# Antibody Fv substitutions against a Pirellulaceae Nif11 domain-containing protein

Target sequence: MNQEDPTFAEKMLFNANLQEFAMRIGFICGLEAQEKISQAEAYDRIKQLWKELKRSKRNLNIGSDVDKG

Starting Fv, numbered sequentially along each chain: VH: QVQLVQSGAEVKKPGASVKVSCKASGYELGSGNTHWVRQAPGQGLEWIGEFLIYYRVINYNEKFKSKATMTVDTSTNTAYMELSSLRSEDTAVYYCASLPYVDEPNFREYWGQGTLVTVSS VL: DIQMTQSPSSLSASVGDRVTITCSASSSIEDYYWYQQKPGKAPKLLIYDYYQLQSGVPSRFSGSGSGTDYTFTISSLQPEDIATYYCQQDEDDTSTFGQGTKVEIK

Here is the predicted structure of the unmutated complex.
Amino acid sequence: MNQEDPTFAEKMLFNANLQEFAMRIGFICGLEAQEKISQAEAYDRIKQLWKELKRSKRNLNIGSDVDKG
Amino acid sequence: QVQLVQSGAEVKKPGASVKVSCKASGYELGSGNTHWVRQAPGQGLEWIGEFLIYYRVINYNEKFKSKATMTVDTSTNTAYMELSSLRSEDTAVYYCASLPYVDEPNFREYWGQGTLVTVSS
Amino acid sequence: DIQMTQSPSSLSASVGDRVTITCSASSSIEDYYWYQQKPGKAPKLLIYDYYQLQSGVPSRFSGSGSGTDYTFTISSLQPEDIATYYCQQDEDDTSTFGQGTKVEIK
């Protein structure tokens, strides 16, 4: 039964994934600023990156019974 | 330059296991996602699961949670999918696919050539 | 899982014809993809996010739609477009494909 709060290890991994997300947004924005990709494409890539972060949050059981203080 | 090359066709008996490999060249697997799809003869596409490598997360289609095990070896830049307890209905072509998008100017999904796994008595 | 219902299952058209394939989801989604698969080959992504073409895909391919109903169009069918076409949703943790549409030339 997996109704428990996330473990310390899961919280640490998700913290790393938040940092990965932020860094990769920066890379995508750099491509757009250099006109290597369009603004619409940058948006779509950030959407993909967000979708994958959302999946990692669910997989790591983040925010199940935790107040967002 | 980006290429995914899968291991060769396999013939297995019911109850056996098989491990399909998918070697990437031209980019690092750890910089993107990898997913696996199968196609039974004459049938459509069926999604098996995804490995969000840089987030270190694997999501399986519920149908395959007890059947498939996905792994990645970043040192050899190779993705693997192991299928256990094979049955005749597992006969299919198995594909890996990958999307290296963060630093790549072109948004392009790459597919391996497919690996036929045949399960017969 | 979100069910994807693709129509028609097959069609036959002449070179130069406009071809339309539809895909309906059992609930509203935002992440729609269209794939082409030629006989004996791996699938190839053509369209992501209903209307964006992957690099190198000819402009005769297009997508449109919203909510649950999505359309894939080939504006002028070419001989090399003989293939089976699939829609895919990737909204939640589990992705699903439509049943496929086999396109042939008369």

All structures and effects on binding described here come from computation, not experiment.

## 1. VH Tyr55Arg

VH Tyr55, in CDR-H2, lies against target Asn17, Glu20, Glu52, Leu53 and Ser56. It hydrogen-bonds to the backbone of target Leu49 and, through its own backbone, to Asn17. Tyr55Arg probably impairs binding severely. The mutant has no reliable modelled pose. Despite the nearby glutamates, a flexible, charged chain seems a poor replacement for the ring.

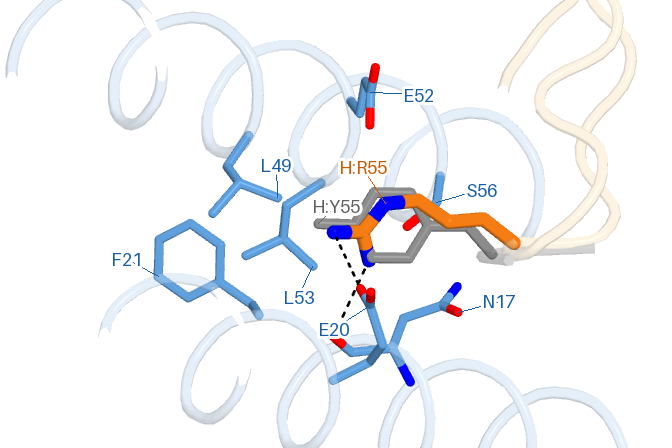
VH Tyr55Arg, with the old side chain in gray, the new one in orange and target residues including Asn17, Leu49 and Leu53 in blue. Dashes in these pictures mark polar contacts in a single prediction; the text goes by what most predictions agree on, which may be fewer bonds.

## 2. VH Gly30Glu

VH Gly30, in CDR-H1, only grazes target Arg24. Against the running best, still the starting design, Gly30Glu is predicted to bind more weakly. No dependable pose emerges, so contacts cannot explain the loss. The loop may need the small size or backbone freedom of glycine.

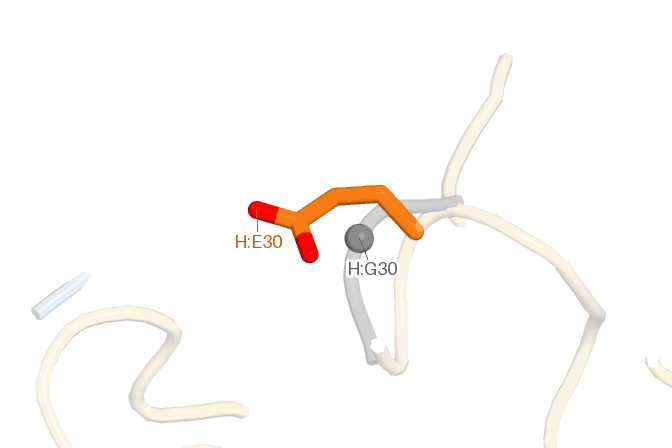
VH Gly30Glu, with no target residue near enough to be drawn.

## 3. VL Asp90Trp

VL Asp90, in CDR-L3, forms salt bridges with target Lys51 and Arg55 and a backbone hydrogen bond to Arg55. In the computational screen, Asp90Trp leaves binding about unchanged and is not kept.

Tryptophan trades these bonds for packing against Arg55. Elsewhere, VL Asp49 pairs with target Lys51 and VH Leu99 meets target Gln48, while VL Asp31, Asp92 and Asp93 lose polar links to the target. The gains and losses may roughly cancel.

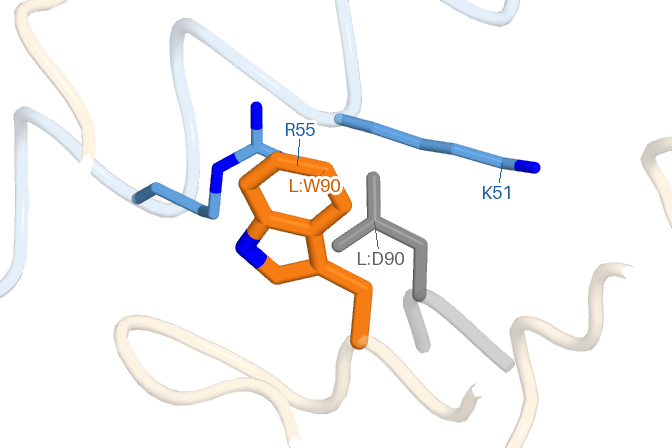
VL Asp90Trp beside target Lys51 and Arg55.

## 4. VH Phe107Arg

VH Phe107, in CDR-H3, rests against target Arg45. With Phe107Arg, predicted binding stays flat, and the running best stands. The new arginine still lies along Arg45, despite bringing like charges together. Preserved packing may matter more here than charge.

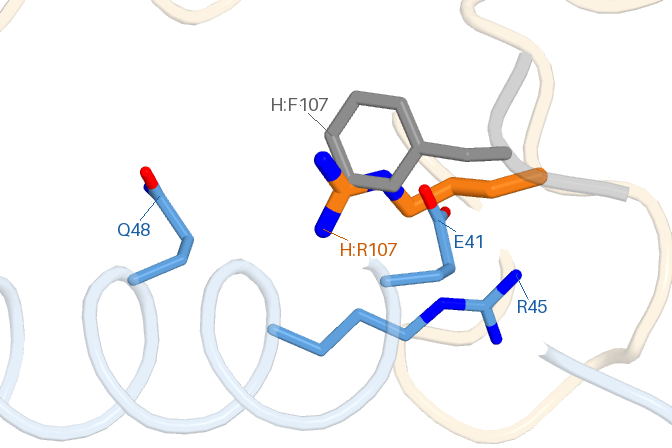
VH Phe107Arg with target Glu41, Arg45 and Gln48.

## 5. VH Tyr54Asp

VH Tyr54, in CDR-H2, contacts target Glu20, Arg24 and Leu49 and hydrogen-bonds to target Glu52. Per the model, Tyr54Asp probably impairs recognition of the target. The mutant cannot be placed with confidence. Aspartate is likely too short to cover the same surface, and it brings negative charge toward two glutamates.

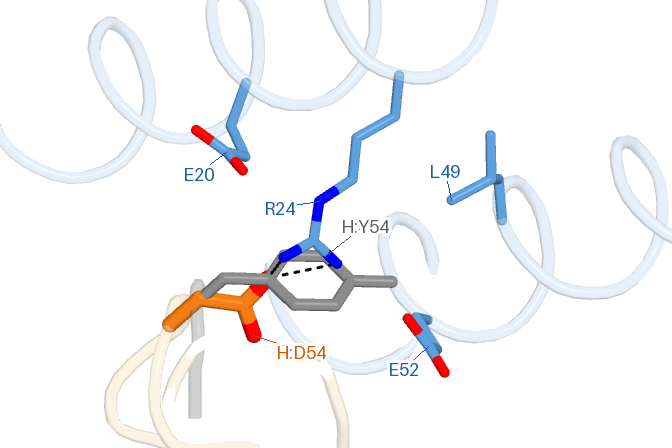
VH Tyr54Asp among target Glu20, Arg24, Leu49 and Glu52.

## 6. VH Tyr55Phe

This substitution removes only the hydroxyl of VH Tyr55, the ring that lies beside target Leu53 and hydrogen-bonds to the backbone of target Leu49. Tyr55Phe is a predicted gain for binding and becomes the running best.

Phenylalanine gives up that bond, retains the other contacts and adds packing against target Phe21 and Leu49. VL Asp92 loses its backbone hydrogen bond to target Arg55. Burying a polar group carries a desolvation cost, so a plain ring probably suits this hydrophobic patch better.

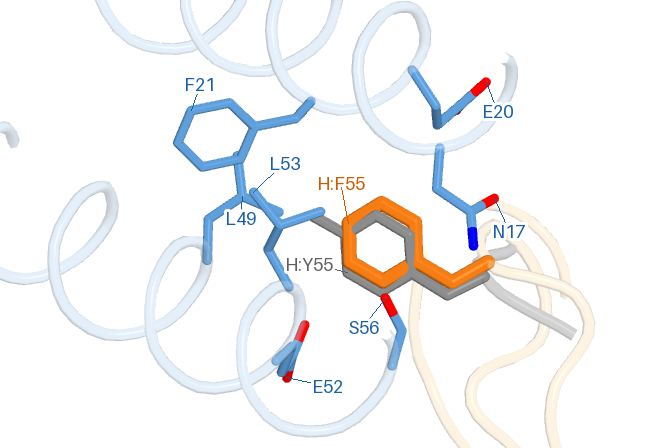
VH Tyr55Phe with target residues including Phe21, Leu49 and Leu53.

## 7. VH Phe55Gln

VH Phe55 now sits against target Phe21, Leu49 and Leu53, with polar residues around them. Phe55Gln probably weakens binding greatly.

Glutamine keeps contact with target Asn17 and Glu52 but reaches none of the hydrophobic residues. VH Tyr54 also loses target Leu49, and the CDR-H3 contacts rearrange. The ring appears both to fill the site and to steady its neighbors.

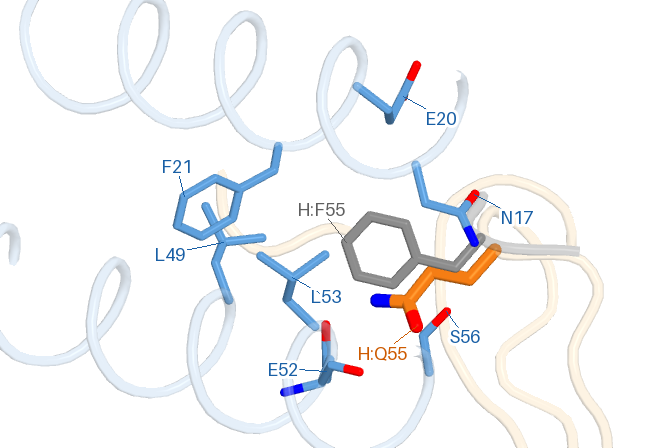
VH Phe55Gln with target residues including Asn17, Phe21, Glu52 and Leu53.

## 8. VH Glu50Gln

VH Glu50, in CDR-H2, lies against target Arg55 and forms a salt bridge with it. Compared with the running best, Glu50Gln is computed to be weaker.

Glutamine keeps the packing and hydrogen-bonds to Arg55, and VL Asp92 regains its backbone bond to that residue. Because glutamine and glutamate are nearly the same shape, the missing charge is the likely cause.

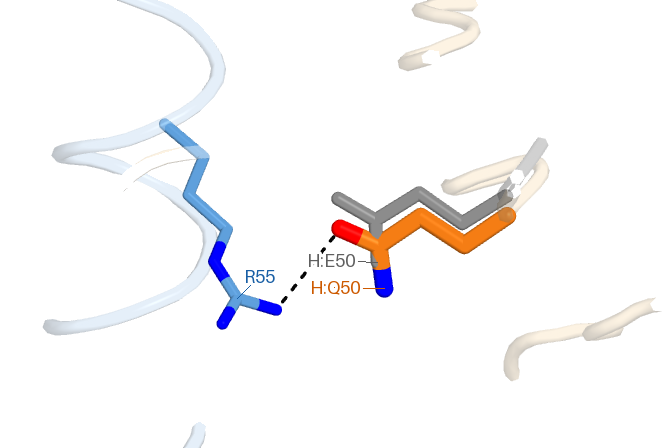
VH Glu50Gln beside target Arg55.

## 9. VH Tyr54Glu

VH Tyr54 still spans target Glu20, Arg24 and Leu49 and bonds to target Glu52. The screen predicts that Tyr54Glu weakens binding sharply. No trustworthy pose is found. Reaching farther than aspartate evidently does not help, which suggests that an acid is ill suited to a site flanked by glutamates, even with Arg24 nearby.

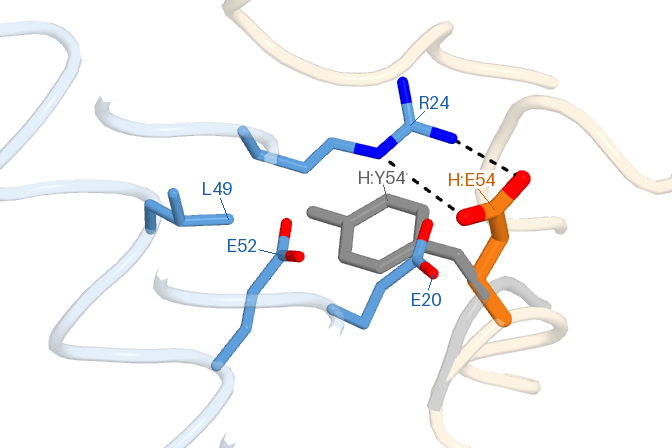
VH Tyr54Glu among target Glu20, Arg24, Leu49 and Glu52.

## 10. VH Val57Trp

In the running best, VH Val57 of CDR-H2 nestles against target Ser56, Asn59 and Leu60. With Val57Trp, predicted binding falls steeply. The model cannot settle on a pose. A plausible reading is that the indole is too bulky for the space valine occupies against this helix.

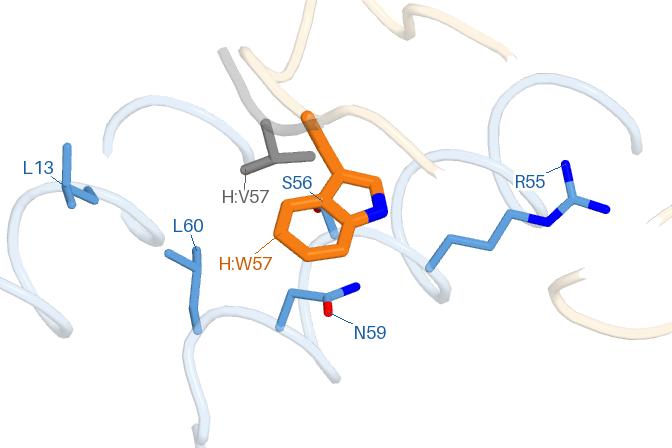
VH Val57Trp with target residues including Ser56, Asn59 and Leu60.

## 11. VH Phe55Pro

Besides its ring contacts with target Phe21, Leu49 and Leu53, VH Phe55 makes a backbone hydrogen bond to target Asn17. According to the model, Phe55Pro badly impairs recognition. The mutant's placement is uncertain. Proline is nonpolar, but it probably cannot reach as far as the aromatic ring, and its constrained backbone may distort CDR-H2.

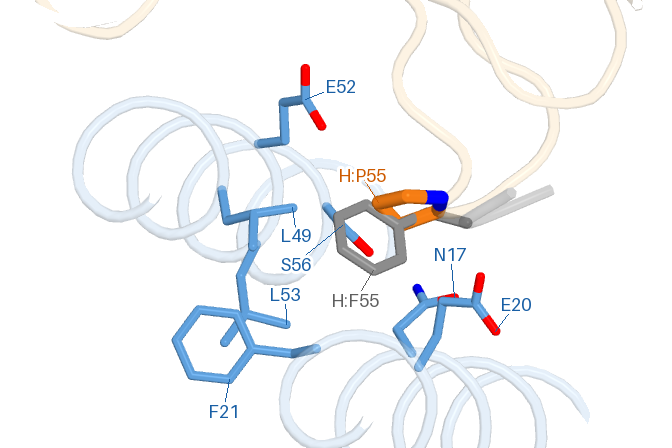
VH Phe55Pro with target residues including Asn17, Phe21, Leu49 and Leu53.

## 12. VH Leu52Gln

VH Leu52, in CDR-H2, leans on target Glu52. Leu52Gln is a predicted loss for binding. Glutamine touches the same residue, so the contacts do not account for the difference. Leucine may be better at supporting the loop or excluding water.

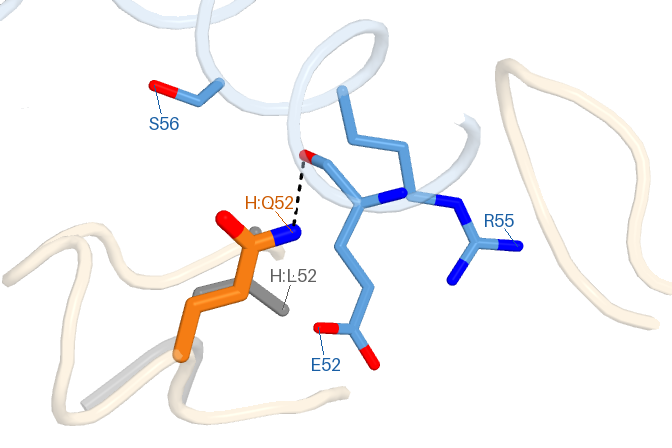
VH Leu52Gln near target Glu52, Arg55 and Ser56.

## 13. VH Pro105Ile

VH Pro105, in CDR-H3, hydrogen-bonds through its backbone to target Arg45. Pro105Ile probably makes little difference to binding and is not carried forward. The bond survives, and VH Phe107 gains contact with target Glu41. A main-chain interaction plausibly explains why the side chain can change.

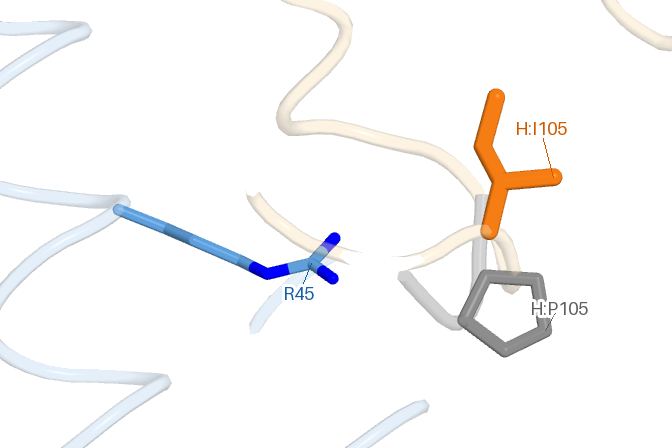
VH Pro105Ile beside target Arg45.

## 14. VH Glu50Tyr

VH Glu50 pairs its negative charge with target Arg55. Relative to the running best, Glu50Tyr is expected to bind less strongly.

Tyrosine lies against Arg55 but cannot form the salt bridge. Farther along CDR-H2, VH Val57 loses target Leu60, and VH Ile58 and Asn59 lose their hydrogen bonds to target Asn59. As with glutamine, the lost charge probably matters, and the larger ring may also displace the loop.

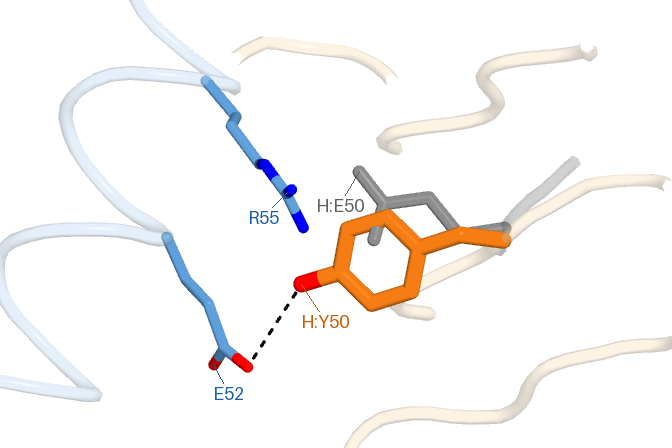
VH Glu50Tyr with target Glu52 and Arg55.

## 15. VH Phe55Asp

VH Phe55 covers the hydrophobic patch between target Glu20 and Glu52. In the screen, Phe55Asp is predicted to weaken binding drastically. No credible pose results. A short acid would leave the patch uncovered and could repel both glutamates, consistent with the need for an aromatic ring here.

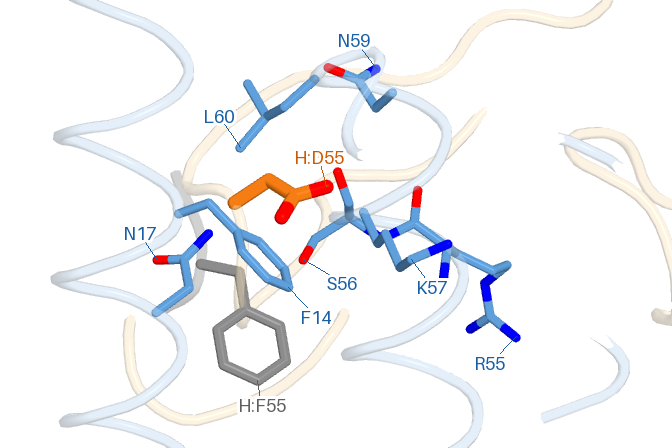
VH Phe55Asp, laid onto the earlier design's pose, with target residues including Phe14, Asn17, Ser56 and Leu60.

## 16. VL Asp92Glu

VL Asp92, in CDR-L3, has only glancing contact with target Arg58 in the running best. With Asp92Glu, computed binding is level, so aspartate stays. Glutamate brushes target Arg55 and Arg58 without gripping either. The position seems too loosely engaged for a longer acid to matter.

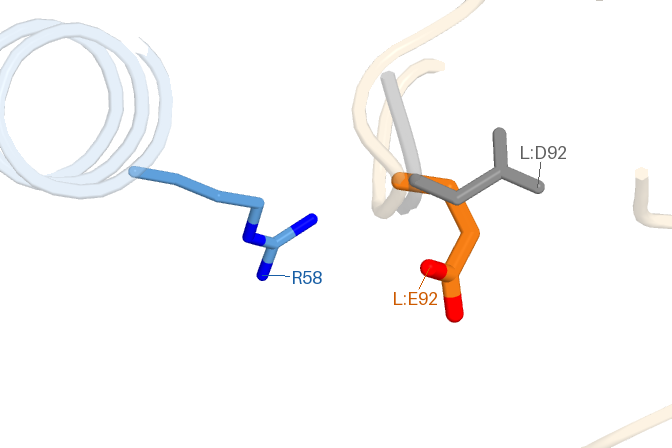
VL Asp92Glu near target Arg58.

## 17. VH Tyr54Phe

The ring of VH Tyr54 meets target Glu20, Arg24 and Leu49, while its hydroxyl bonds to target Glu52. Per the model, Tyr54Phe probably leaves recognition intact, and tyrosine is retained.

Phenylalanine loses the hydrogen bond but preserves the packing, and VL Asp92 recovers its backbone bond to target Arg55. Taken with the two acidic mutants, this suggests that the ring matters more than the hydroxyl.

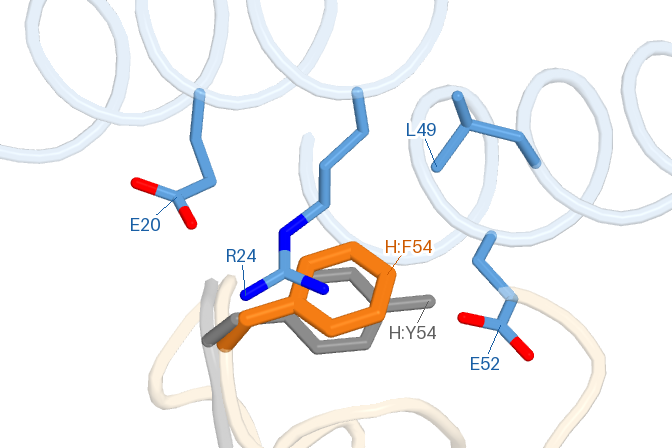
VH Tyr54Phe among target Glu20, Arg24, Leu49 and Glu52.

## 18. VL Ser95Phe

VL Ser95, in CDR-L3, makes no lasting contact with the target. Ser95Phe is a large predicted gain for binding and is carried forward.

The new ring lies against target Arg55, which keeps its salt bridge to VH Glu50 but loses the one to VL Asp90. VH Pro105 gains contact with target Lys36, and VL Asp31 loses its packing against target Lys51. Phenylalanine probably supplies a surface that serine cannot, perhaps with a cation–π interaction between ring and arginine.

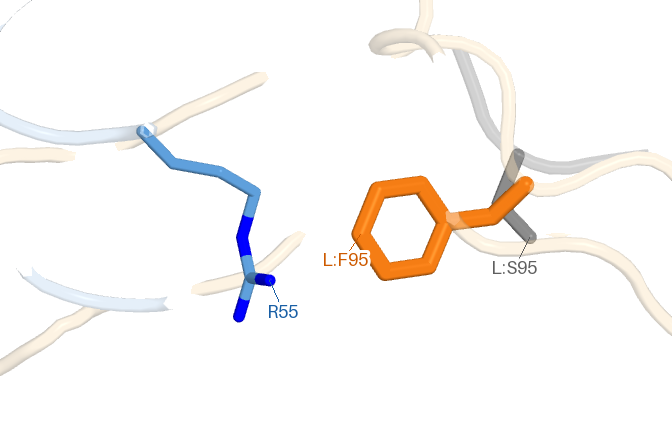
VL Ser95Phe beside target Arg55.

## The final design

The best design overall is VH Tyr55Phe + VL Ser95Phe. It is predicted to bind far better than the starting Fv, with a confidently modelled interface.

Final sequence: VH: QVQLVQSGAEVKKPGASVKVSCKASGYELGSGNTHWVRQAPGQGLEWIGEFLIYFRVINYNEKFKSKATMTVDTSTNTAYMELSSLRSEDTAVYYCASLPYVDEPNFREYWGQGTLVTVSS VL: DIQMTQSPSSLSASVGDRVTITCSASSSIEDYYWYQQKPGKAPKLLIYDYYQLQSGVPSRFSGSGSGTDYTFTISSLQPEDIATYYCQQDEDDTFTFGQGTKVEIK

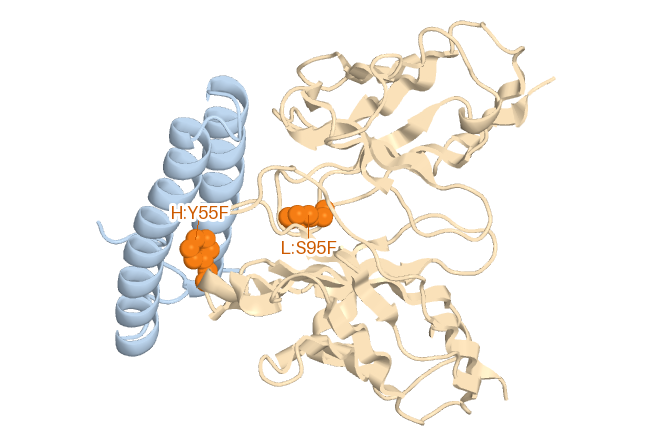
The final complex, with the target in pale blue, the binder in pale orange and the side chains that differ from the start as orange spheres.

## What the target wants from a binder

The predictions favor aromatic rings against the target's helices. VH position 55 does best with phenylalanine, which reaches target Phe21, Leu49 and Leu53. VH position 54 accepts tyrosine or phenylalanine beside target Arg24 and Leu49.

Target Arg55 is the other focus. The favored arrangement gives it both a negative charge, from VH Glu50, and an aromatic surface, from VL Phe95.

VH Tyr101 and Val102 also cover target Arg45, Leu49 and Phe27 between them, and VL acids pair with target Lys47, Lys51 and Arg58. Most of these binder residues remain untested. The single substitutions tried at VH positions 105 and 107 and VL positions 90 and 92 have little predicted effect.

The predictions argue against acids at VH position 54, nonaromatic residues at VH position 55, removing the charge of VH Glu50 and adding great bulk at VH Val57. They also favor keeping VH Gly30 and Leu52, although the contacts do not show why.